The target is a DUF4440 domain-containing protein from Xenorhabdus, or possibly one domain of it. Its binding site spans a helical surface, neighbouring strands and their loops.

The target sequence is: MVQESVAIFALLKNLEVSLHGKKRNNADWLNMVLHDDFLEISKSGYVYTKKDVFDVLTTEIKTNFQIFSKEFSMTFFDGNIALLTYQSYEIDRTGNPFNQALRSSIWQLSLTDQWQLRFHQGTLMPV

The starting binder is a nanobody (VHH): DVQLVESGGGLVQPGGSLRLSCAASGFTLNIDAMGWFRQAPGKEREFIGAIEILSEETFYAVSVKGRFTISRDNSKNTLYLQMNSLRPEDTAVYYCAAGSPFSLKDSDYVYWGQGTLVTVSS

Predicted structure:
Amino acid sequence: MVQESVAIFALLKNLEVSLHGKKRNNADWLNMVLHDDFLEISKSGYVYTKKDVFDVLTTEIKTNFQIFSKEFSMTFFDGNIALLTYQSYEIDRTGNPFNQALRSSIWQLSLTDQWQLRFHQGTLMPV
Amino acid sequence: DVQLVESGGGLVQPGGSLRLSCAASGFTLNIDAMGWFRQAPGKEREFIGAIEILSEETFYAVSVKGRFTISRDNSKNTLYLQMNSLRPEDTAVYYCAAGSPFSLKDSDYVYWGQGTLVTVSS
């Protein structure tokens, strides 16, 4: 139970953080990781579906923005649903964090034992 | 327990290149970042660059950006620092470090290697 929960946390953290990195541009990987009914509420208050996110990320040119994350926490529900929360941030040229946001994600285990991102919301932290 | 061992230091002429390696063992899932720091005699320890392991995002100090490159070999659990266009002011002991979260501050890095000396001199 505790060991299984630790392993699931490590897996979901890896999947979540991979969406911040180079894998987010890979169409096959995105289709596998995003639930078909995926919904995102951005930190700017816009709503995106799986199709919207897929289209943006698979046509994205490599950007100047680098997103880092910290303070992950997981709440596990009934073996097939997990809430993952964390803080995201960017780092300026002098090493100071900015664009800090609180993040929540709901991960859902599929019938084929694949964890998929079902919901993501960001909330921009005050400056 | 995480152990870091640097190698690849030595004497090199100005304008030359050198590749440092950092072999990591005992790596755990609570380590988010690996990075390079250096310390010249009489100076404070200086951030060089780091990588967030899971995203593979890298960040470099302005003083080395464009000259130094961080990379990882996933199969060997090894971090590299490729140093090009070396200058006498790059002379220092270079340290590999690991910690959480990703940061430019040495205080966020819990595990440190013993260092490898790089001397850039004609």

Numbering runs sequentially along each chain, without an antibody scheme, and each substitution is in the binder. All structures and effects on binding described here come from computation rather than experiment. Each design is compared with the incumbent, the best so far, which is initially the starting nanobody.

What happens with N30S in CDR1 and F102V in CDR3?

The design ranks far lower, with no reliable pose. In the incumbent, Asn30 makes no steady contact, whereas Phe102 rests against target Phe68 and Ile91 and hydrogen-bonds through its backbone to target Tyr89. This pair alone cannot show which substitution is responsible.

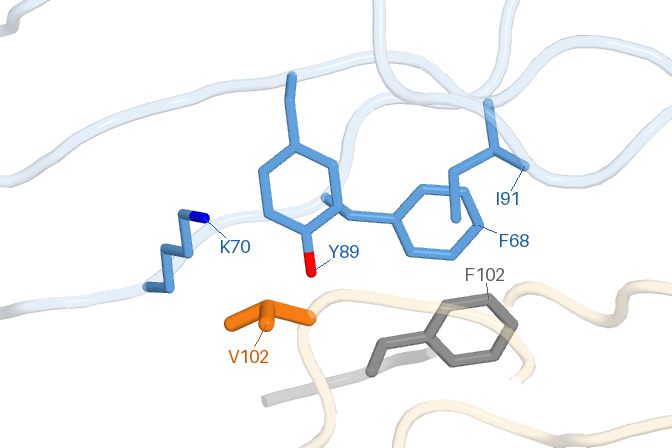
F102V is overlaid on the earlier pose, with the old side chain gray, the new one orange, and target Phe68, Lys70, Tyr89 and Ile91 blue. Only one of the repeated predictions is pictured each time, with dashes for its possible hydrogen bonds; some don't hold up in repeat predictions, and the text doesn't count them.

How does L54W in CDR2 fare?

Predicted affinity decreases sharply. Binder Leu54 nestles against Lys13, Asn14 and Val17 on the target helix, but the tryptophan design cannot be placed with confidence. The indole may be too bulky here.

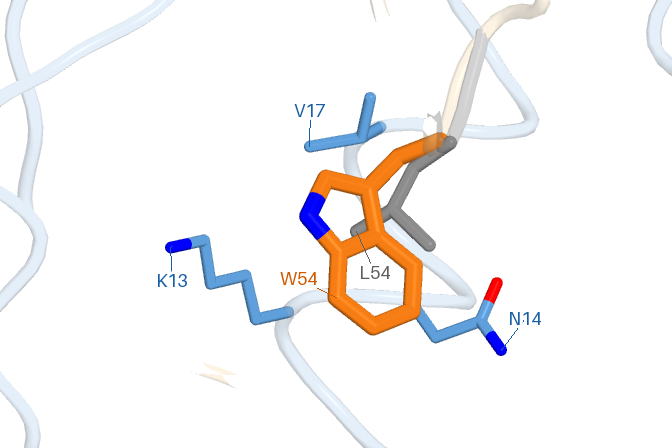
L54W is overlaid on the earlier pose beside target Lys13, Asn14 and Val17.

What does F102V do alone?

It brings a large predicted loss and leaves the pose uncertain, even without N30S. The starting interface seems to depend on the ring that meets target Phe68 and Ile91.

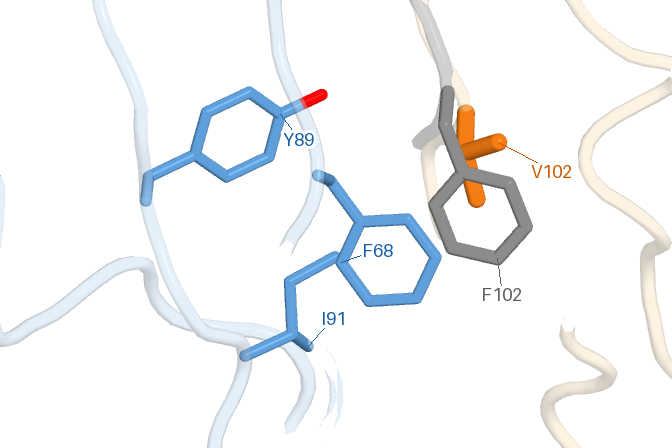
F102V is superimposed on the earlier pose near target Phe68, Tyr89 and Ile91.

What if P101D accompanies F102V in CDR3?

Predicted affinity is again far lower. Binder Pro101 touches target Lys70, which an aspartate could in principle attract, but no dependable complex emerges. Since F102V is damaging alone, the aspartate's effect is unknown.

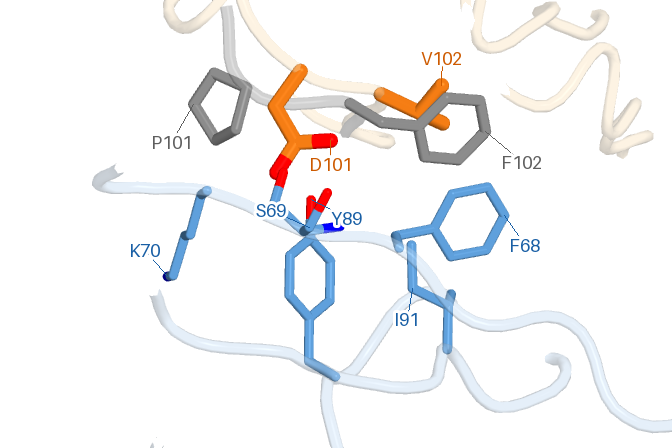
P101D and F102V are overlaid on the earlier pose near target Phe68, Lys70 and Ile91.

Where does D32Y in CDR1 with S55R in CDR2 rank?

It ranks much lower, without a settled pose. Tyrosine cannot keep the salt bridge from binder Asp32 to target Lys13. Arginine adds bulk and positive charge where binder Ser55 grazes target Val17, Gly21 and Lys22. Either could be costly.

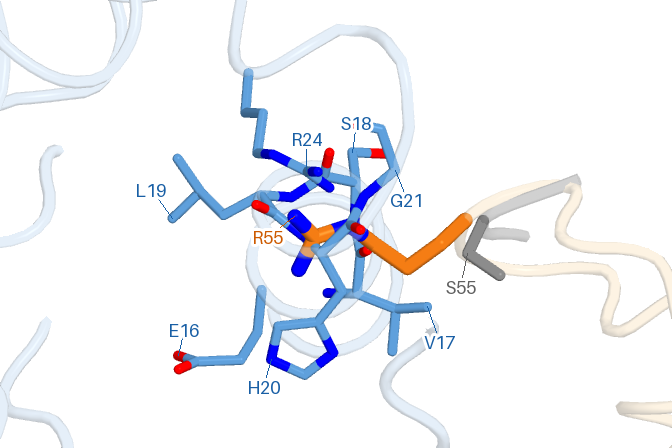
S55R is laid onto the earlier pose beside target Val17, His20 and Gly21.

What follows from L29F and D32N, both in CDR1?

The predicted effect is strongly negative, and the binder's placement becomes unclear. Its Leu29 only brushes target Lys13, while its Asp32 pairs with that lysine's charge. Neutralising the aspartate is a plausible cause, though the added ring may contribute.

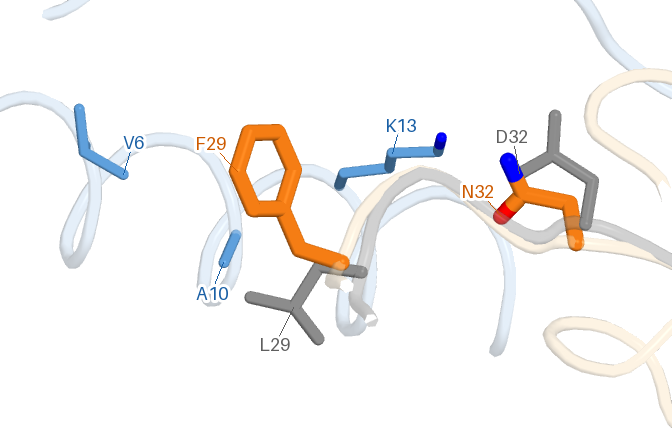
D32N and L29F are overlaid on the earlier pose near target Val6, Ala10 and Lys13.

How do S55M and F102Y compare with the incumbent?

Together they give a large predicted loss and no trustworthy pose. Methionine lengthens a small side chain near target Val17, and tyrosine adds a hydroxyl to the ring that meets target Phe68 and Ile91. Their effects cannot be separated.

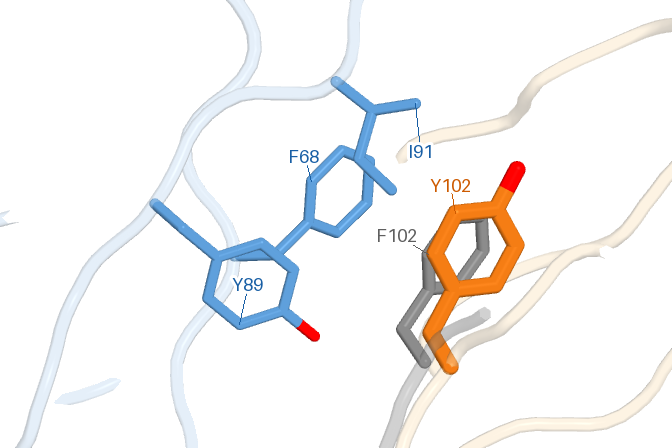
F102Y is superimposed on the earlier pose beside target Phe68, Tyr89 and Ile91.

What about S55T by itself?

Predicted affinity decreases steeply. One added methyl group is enough to leave the pose unresolved. Branching may fit poorly near target Val17 and Gly21, although the serine's faint contacts do not explain so large an effect.

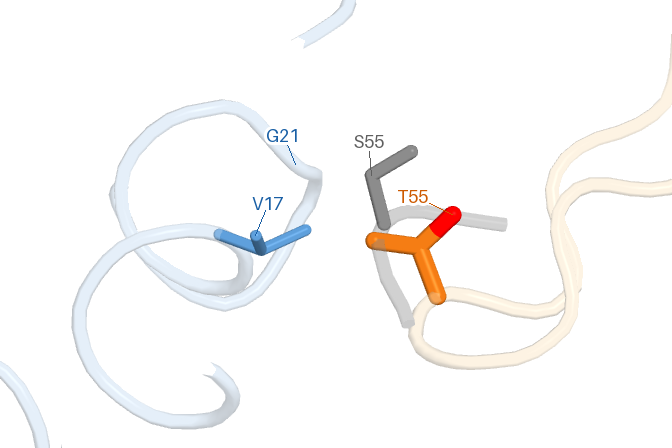
S55T is shown with target Val17 and Gly21.

What is the effect of E57N in CDR2 with P101Y in CDR3?

The design ranks higher and becomes the incumbent. Binder Asn57 gives up the glutamate's hydrogen bond to target Gln66 and bonds to the backbone of target His20 and Ile67, still resting on Gln66 and Phe68. Binder Tyr101, like the proline, lies against target Lys70. Elsewhere, binder Ser55 settles onto target Val17 and His20, and binder Phe59 reaches target Gly95. The shorter amide may seat CDR2 more closely, but neither substitution can be credited alone.

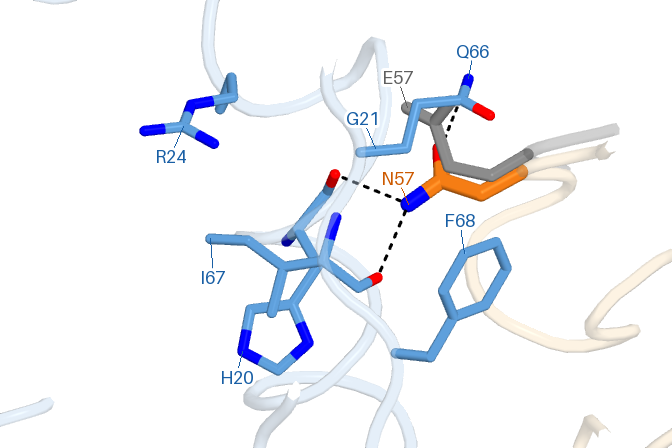
E57N is shown among target His20, Gln66, Ile67 and Phe68.

How does this incumbent respond to E52D in CDR2 with F102M?

Predicted affinity is lower. Both new side chains still touch target Phe68, but binder Asp52 lacks the glutamate's hydrogen bond to the target Ser69 backbone. Binder Met102 loses target Ile91 while keeping the backbone bond to Tyr89. Neither lost contact is established as the cause.

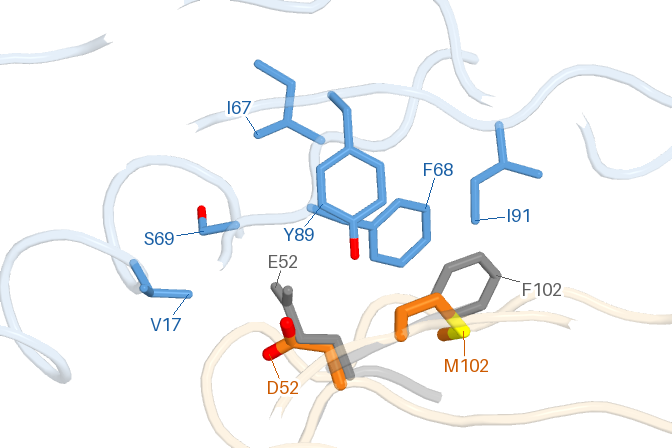
F102M and E52D appear with target Phe68, Ser69, Tyr89 and Ile91.

What do D32E and S55D do together?

They produce a large predicted loss, with no reliable placement. Glutamate keeps the charge that pairs with target Lys13 but changes its reach. Aspartate puts a charge where binder Ser55 fits against target Val17 and His20, and burying it could be expensive.

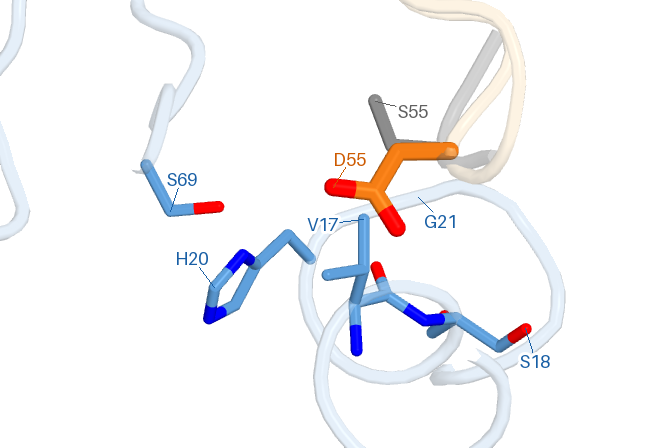
S55D is overlaid on the earlier pose near target Val17, His20 and Gly21.

And if E52D is paired with N57S?

The predicted effect is negative. Binder Asp52 again misses target Ser69, and Ser57 retains only its contact with target Gln66, losing the bonds to the target backbone. Binder Ser55 also leaves target Val17 and His20, and binder Leu54 leaves target Asn14, suggesting that CDR2 loosens.

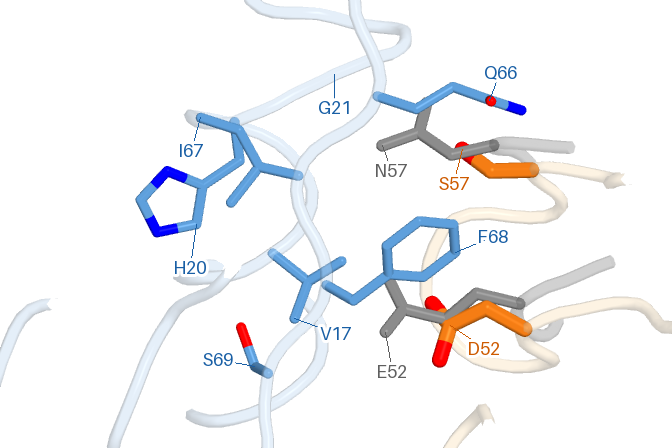
N57S and E52D appear with target His20, Gln66, Ile67 and Ser69.

What does F102V do alongside the incumbent's Asn57 and Tyr101?

Predicted affinity increases, making this design the incumbent. Binder Val102 loses target Ile91 but keeps the contact with Phe68 and the backbone bond to Tyr89, while binder Phe59 now also meets target Phe68. The same substitution ranks far lower in the starting nanobody, so E57N, P101Y or both change its effect, perhaps by steadying the pose enough to make the ring dispensable.

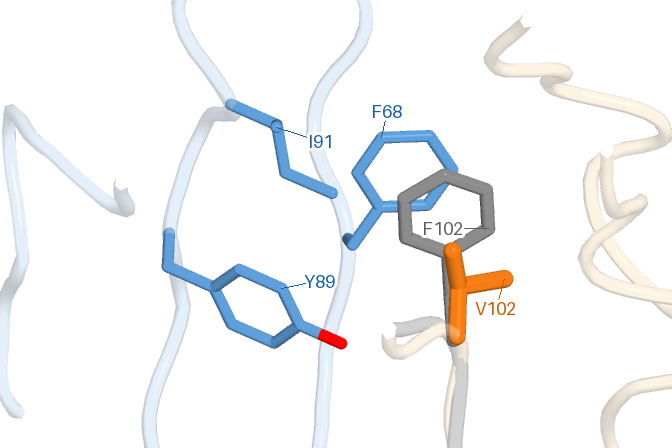
F102V is shown beside target Phe68, Tyr89 and Ile91.

How do Y101K and L104W in CDR3 fare?

The design ranks lower. Binder Lys101 still touches target Lys70, but brings like charges together. Binder Trp104 trades the leucine's contact with target Ile91 for Arg93 and Thr94, keeping Gly95. Repulsion, shifted packing or both may be responsible.

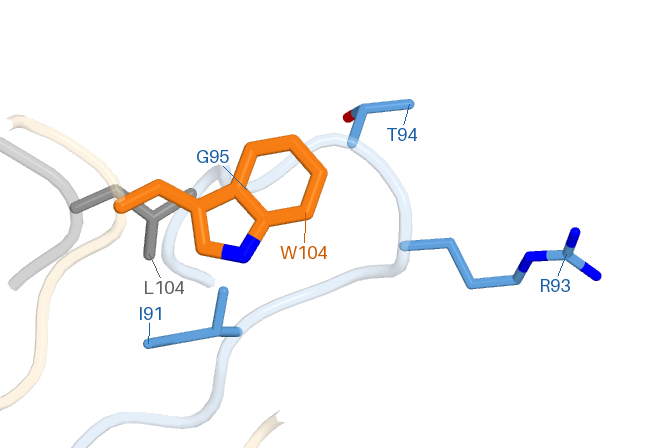
L104W appears with target Ile91, Arg93, Thr94 and Gly95.

What comes of L29V with N57T?

Predicted affinity is much lower. Binder residue 29 shifts from target Val6 to Ala10, keeping its backbone bond to Lys13. Binder Thr57 touches target Gln66 and Phe68 but loses the bonds to His20 and Ile67. Binder Glu52 and Ser55 both leave target Val17, and Ser55 also leaves target His20. The resemblance to the N57S design suggests that the asparagine holds CDR2 in place.

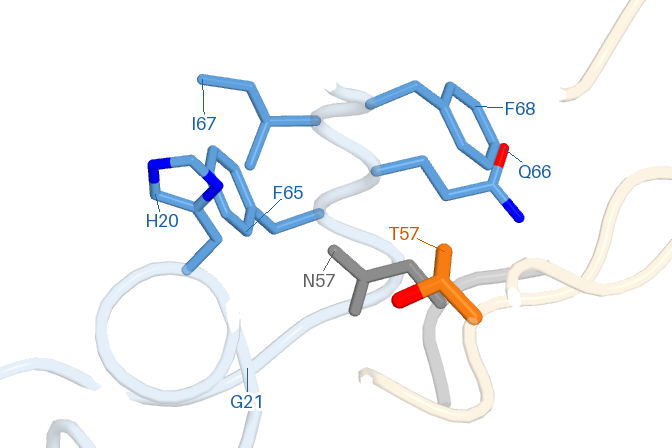
N57T is shown among target His20, Gln66, Ile67 and Phe68.

Where does L54Q rank?

It ranks far lower and yields no convincing pose. Glutamine puts a polar amide where leucine lies against target Lys13, Asn14 and Val17. Taken with L54W, this suggests that the patch favors a nonpolar side chain of moderate size.

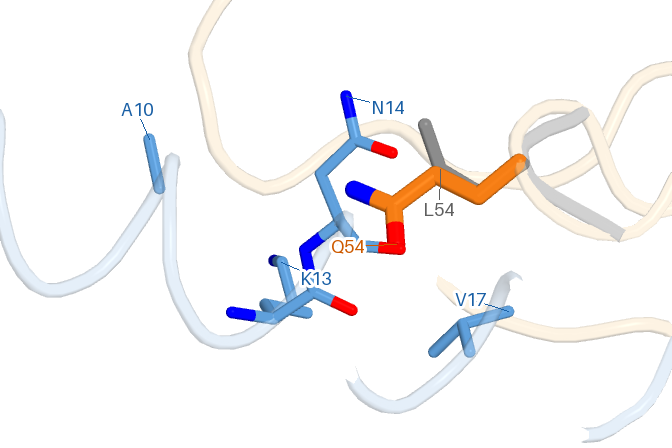
L54Q is laid onto the earlier pose beside target Lys13, Asn14 and Val17.

What happens with E52N and L104V?

There is a predicted gain, and both pass into the incumbent. Binder Asn52 only skims target Val17 and Phe68, without the glutamate's bond to Ser69. Binder Val104 keeps target Gly95 but loses Ile91. These thinner contacts do not explain the gain. Removing a partly buried charge might help, as both lower-ranking E52D designs keep that charge, but neither substitution is tested alone.

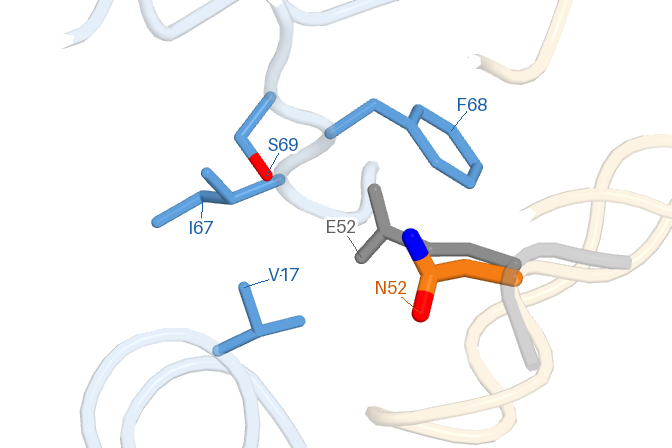
E52N appears with target Val17, Ile67, Phe68 and Ser69.

What is the result of S55Q with N57L?

Predicted affinity decreases. Binder Gln55 touches target Val17 and Phe68 and bonds to the backbone of Ile67 and Ser69, but leaves His20. Binder Leu57 stays against target Gln66 and Phe68 without the asparagine's hydrogen bonds. Target Phe68 gains contact with binder Asn52 and loses binder Phe59. The new interactions apparently fail to repay those lost.

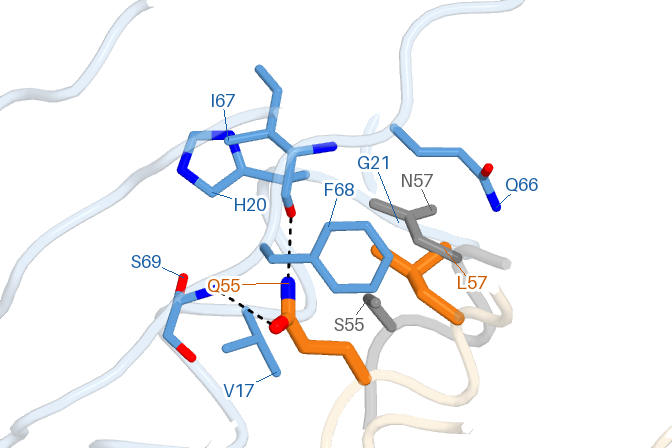
S55Q and N57L are shown with target Val17, His20, Ile67, Phe68 and Ser69.

The best design carries E52N, E57N, P101Y, F102V and L104V. It ranks far higher than the start and has a confidently predicted interface.

Its sequence is: DVQLVESGGGLVQPGGSLRLSCAASGFTLNIDAMGWFRQAPGKEREFIGAINILSENTFYAVSVKGRFTISRDNSKNTLYLQMNSLRPEDTAVYYCAAGSYVSVKDSDYVYWGQGTLVTVSS

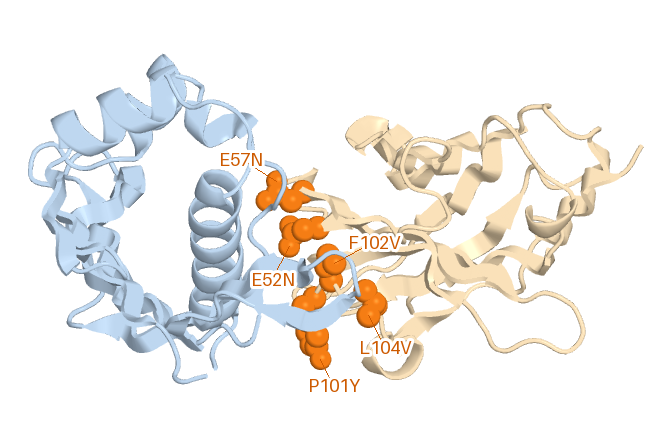
The final complex shows the target in pale blue and the binder in pale orange, with side chains that differ from the start as orange spheres.

Against this target, the predictions favor a binder whose CDR2 links helix and strand: a medium-sized hydrophobe, Leu54, on the helix, a small Ser55 beside target Val17 and His20, and the amide of Asn57 bonding to the target backbone. Binder Thr58 adds a backbone bond to target Gln66, and the binder's acidic Asp32 and Glu56 pair with target Lys13 and Lys22, respectively. The aromatic Phe59 of the binder covers target Phe68 and Ile91. In that setting, the favored binder has a neutral Asn52, Tyr101 against target Lys70, and compact valines at 102 and 104.

The predictions argue against very bulky or polar replacements for binder Leu54, enlarging Ser55, and shrinking Phe102 in the starting context. On the less certain evidence of paired substitutions, they also discourage replacing binder Asp32 or Asn57, or placing a positive charge beside target Lys70.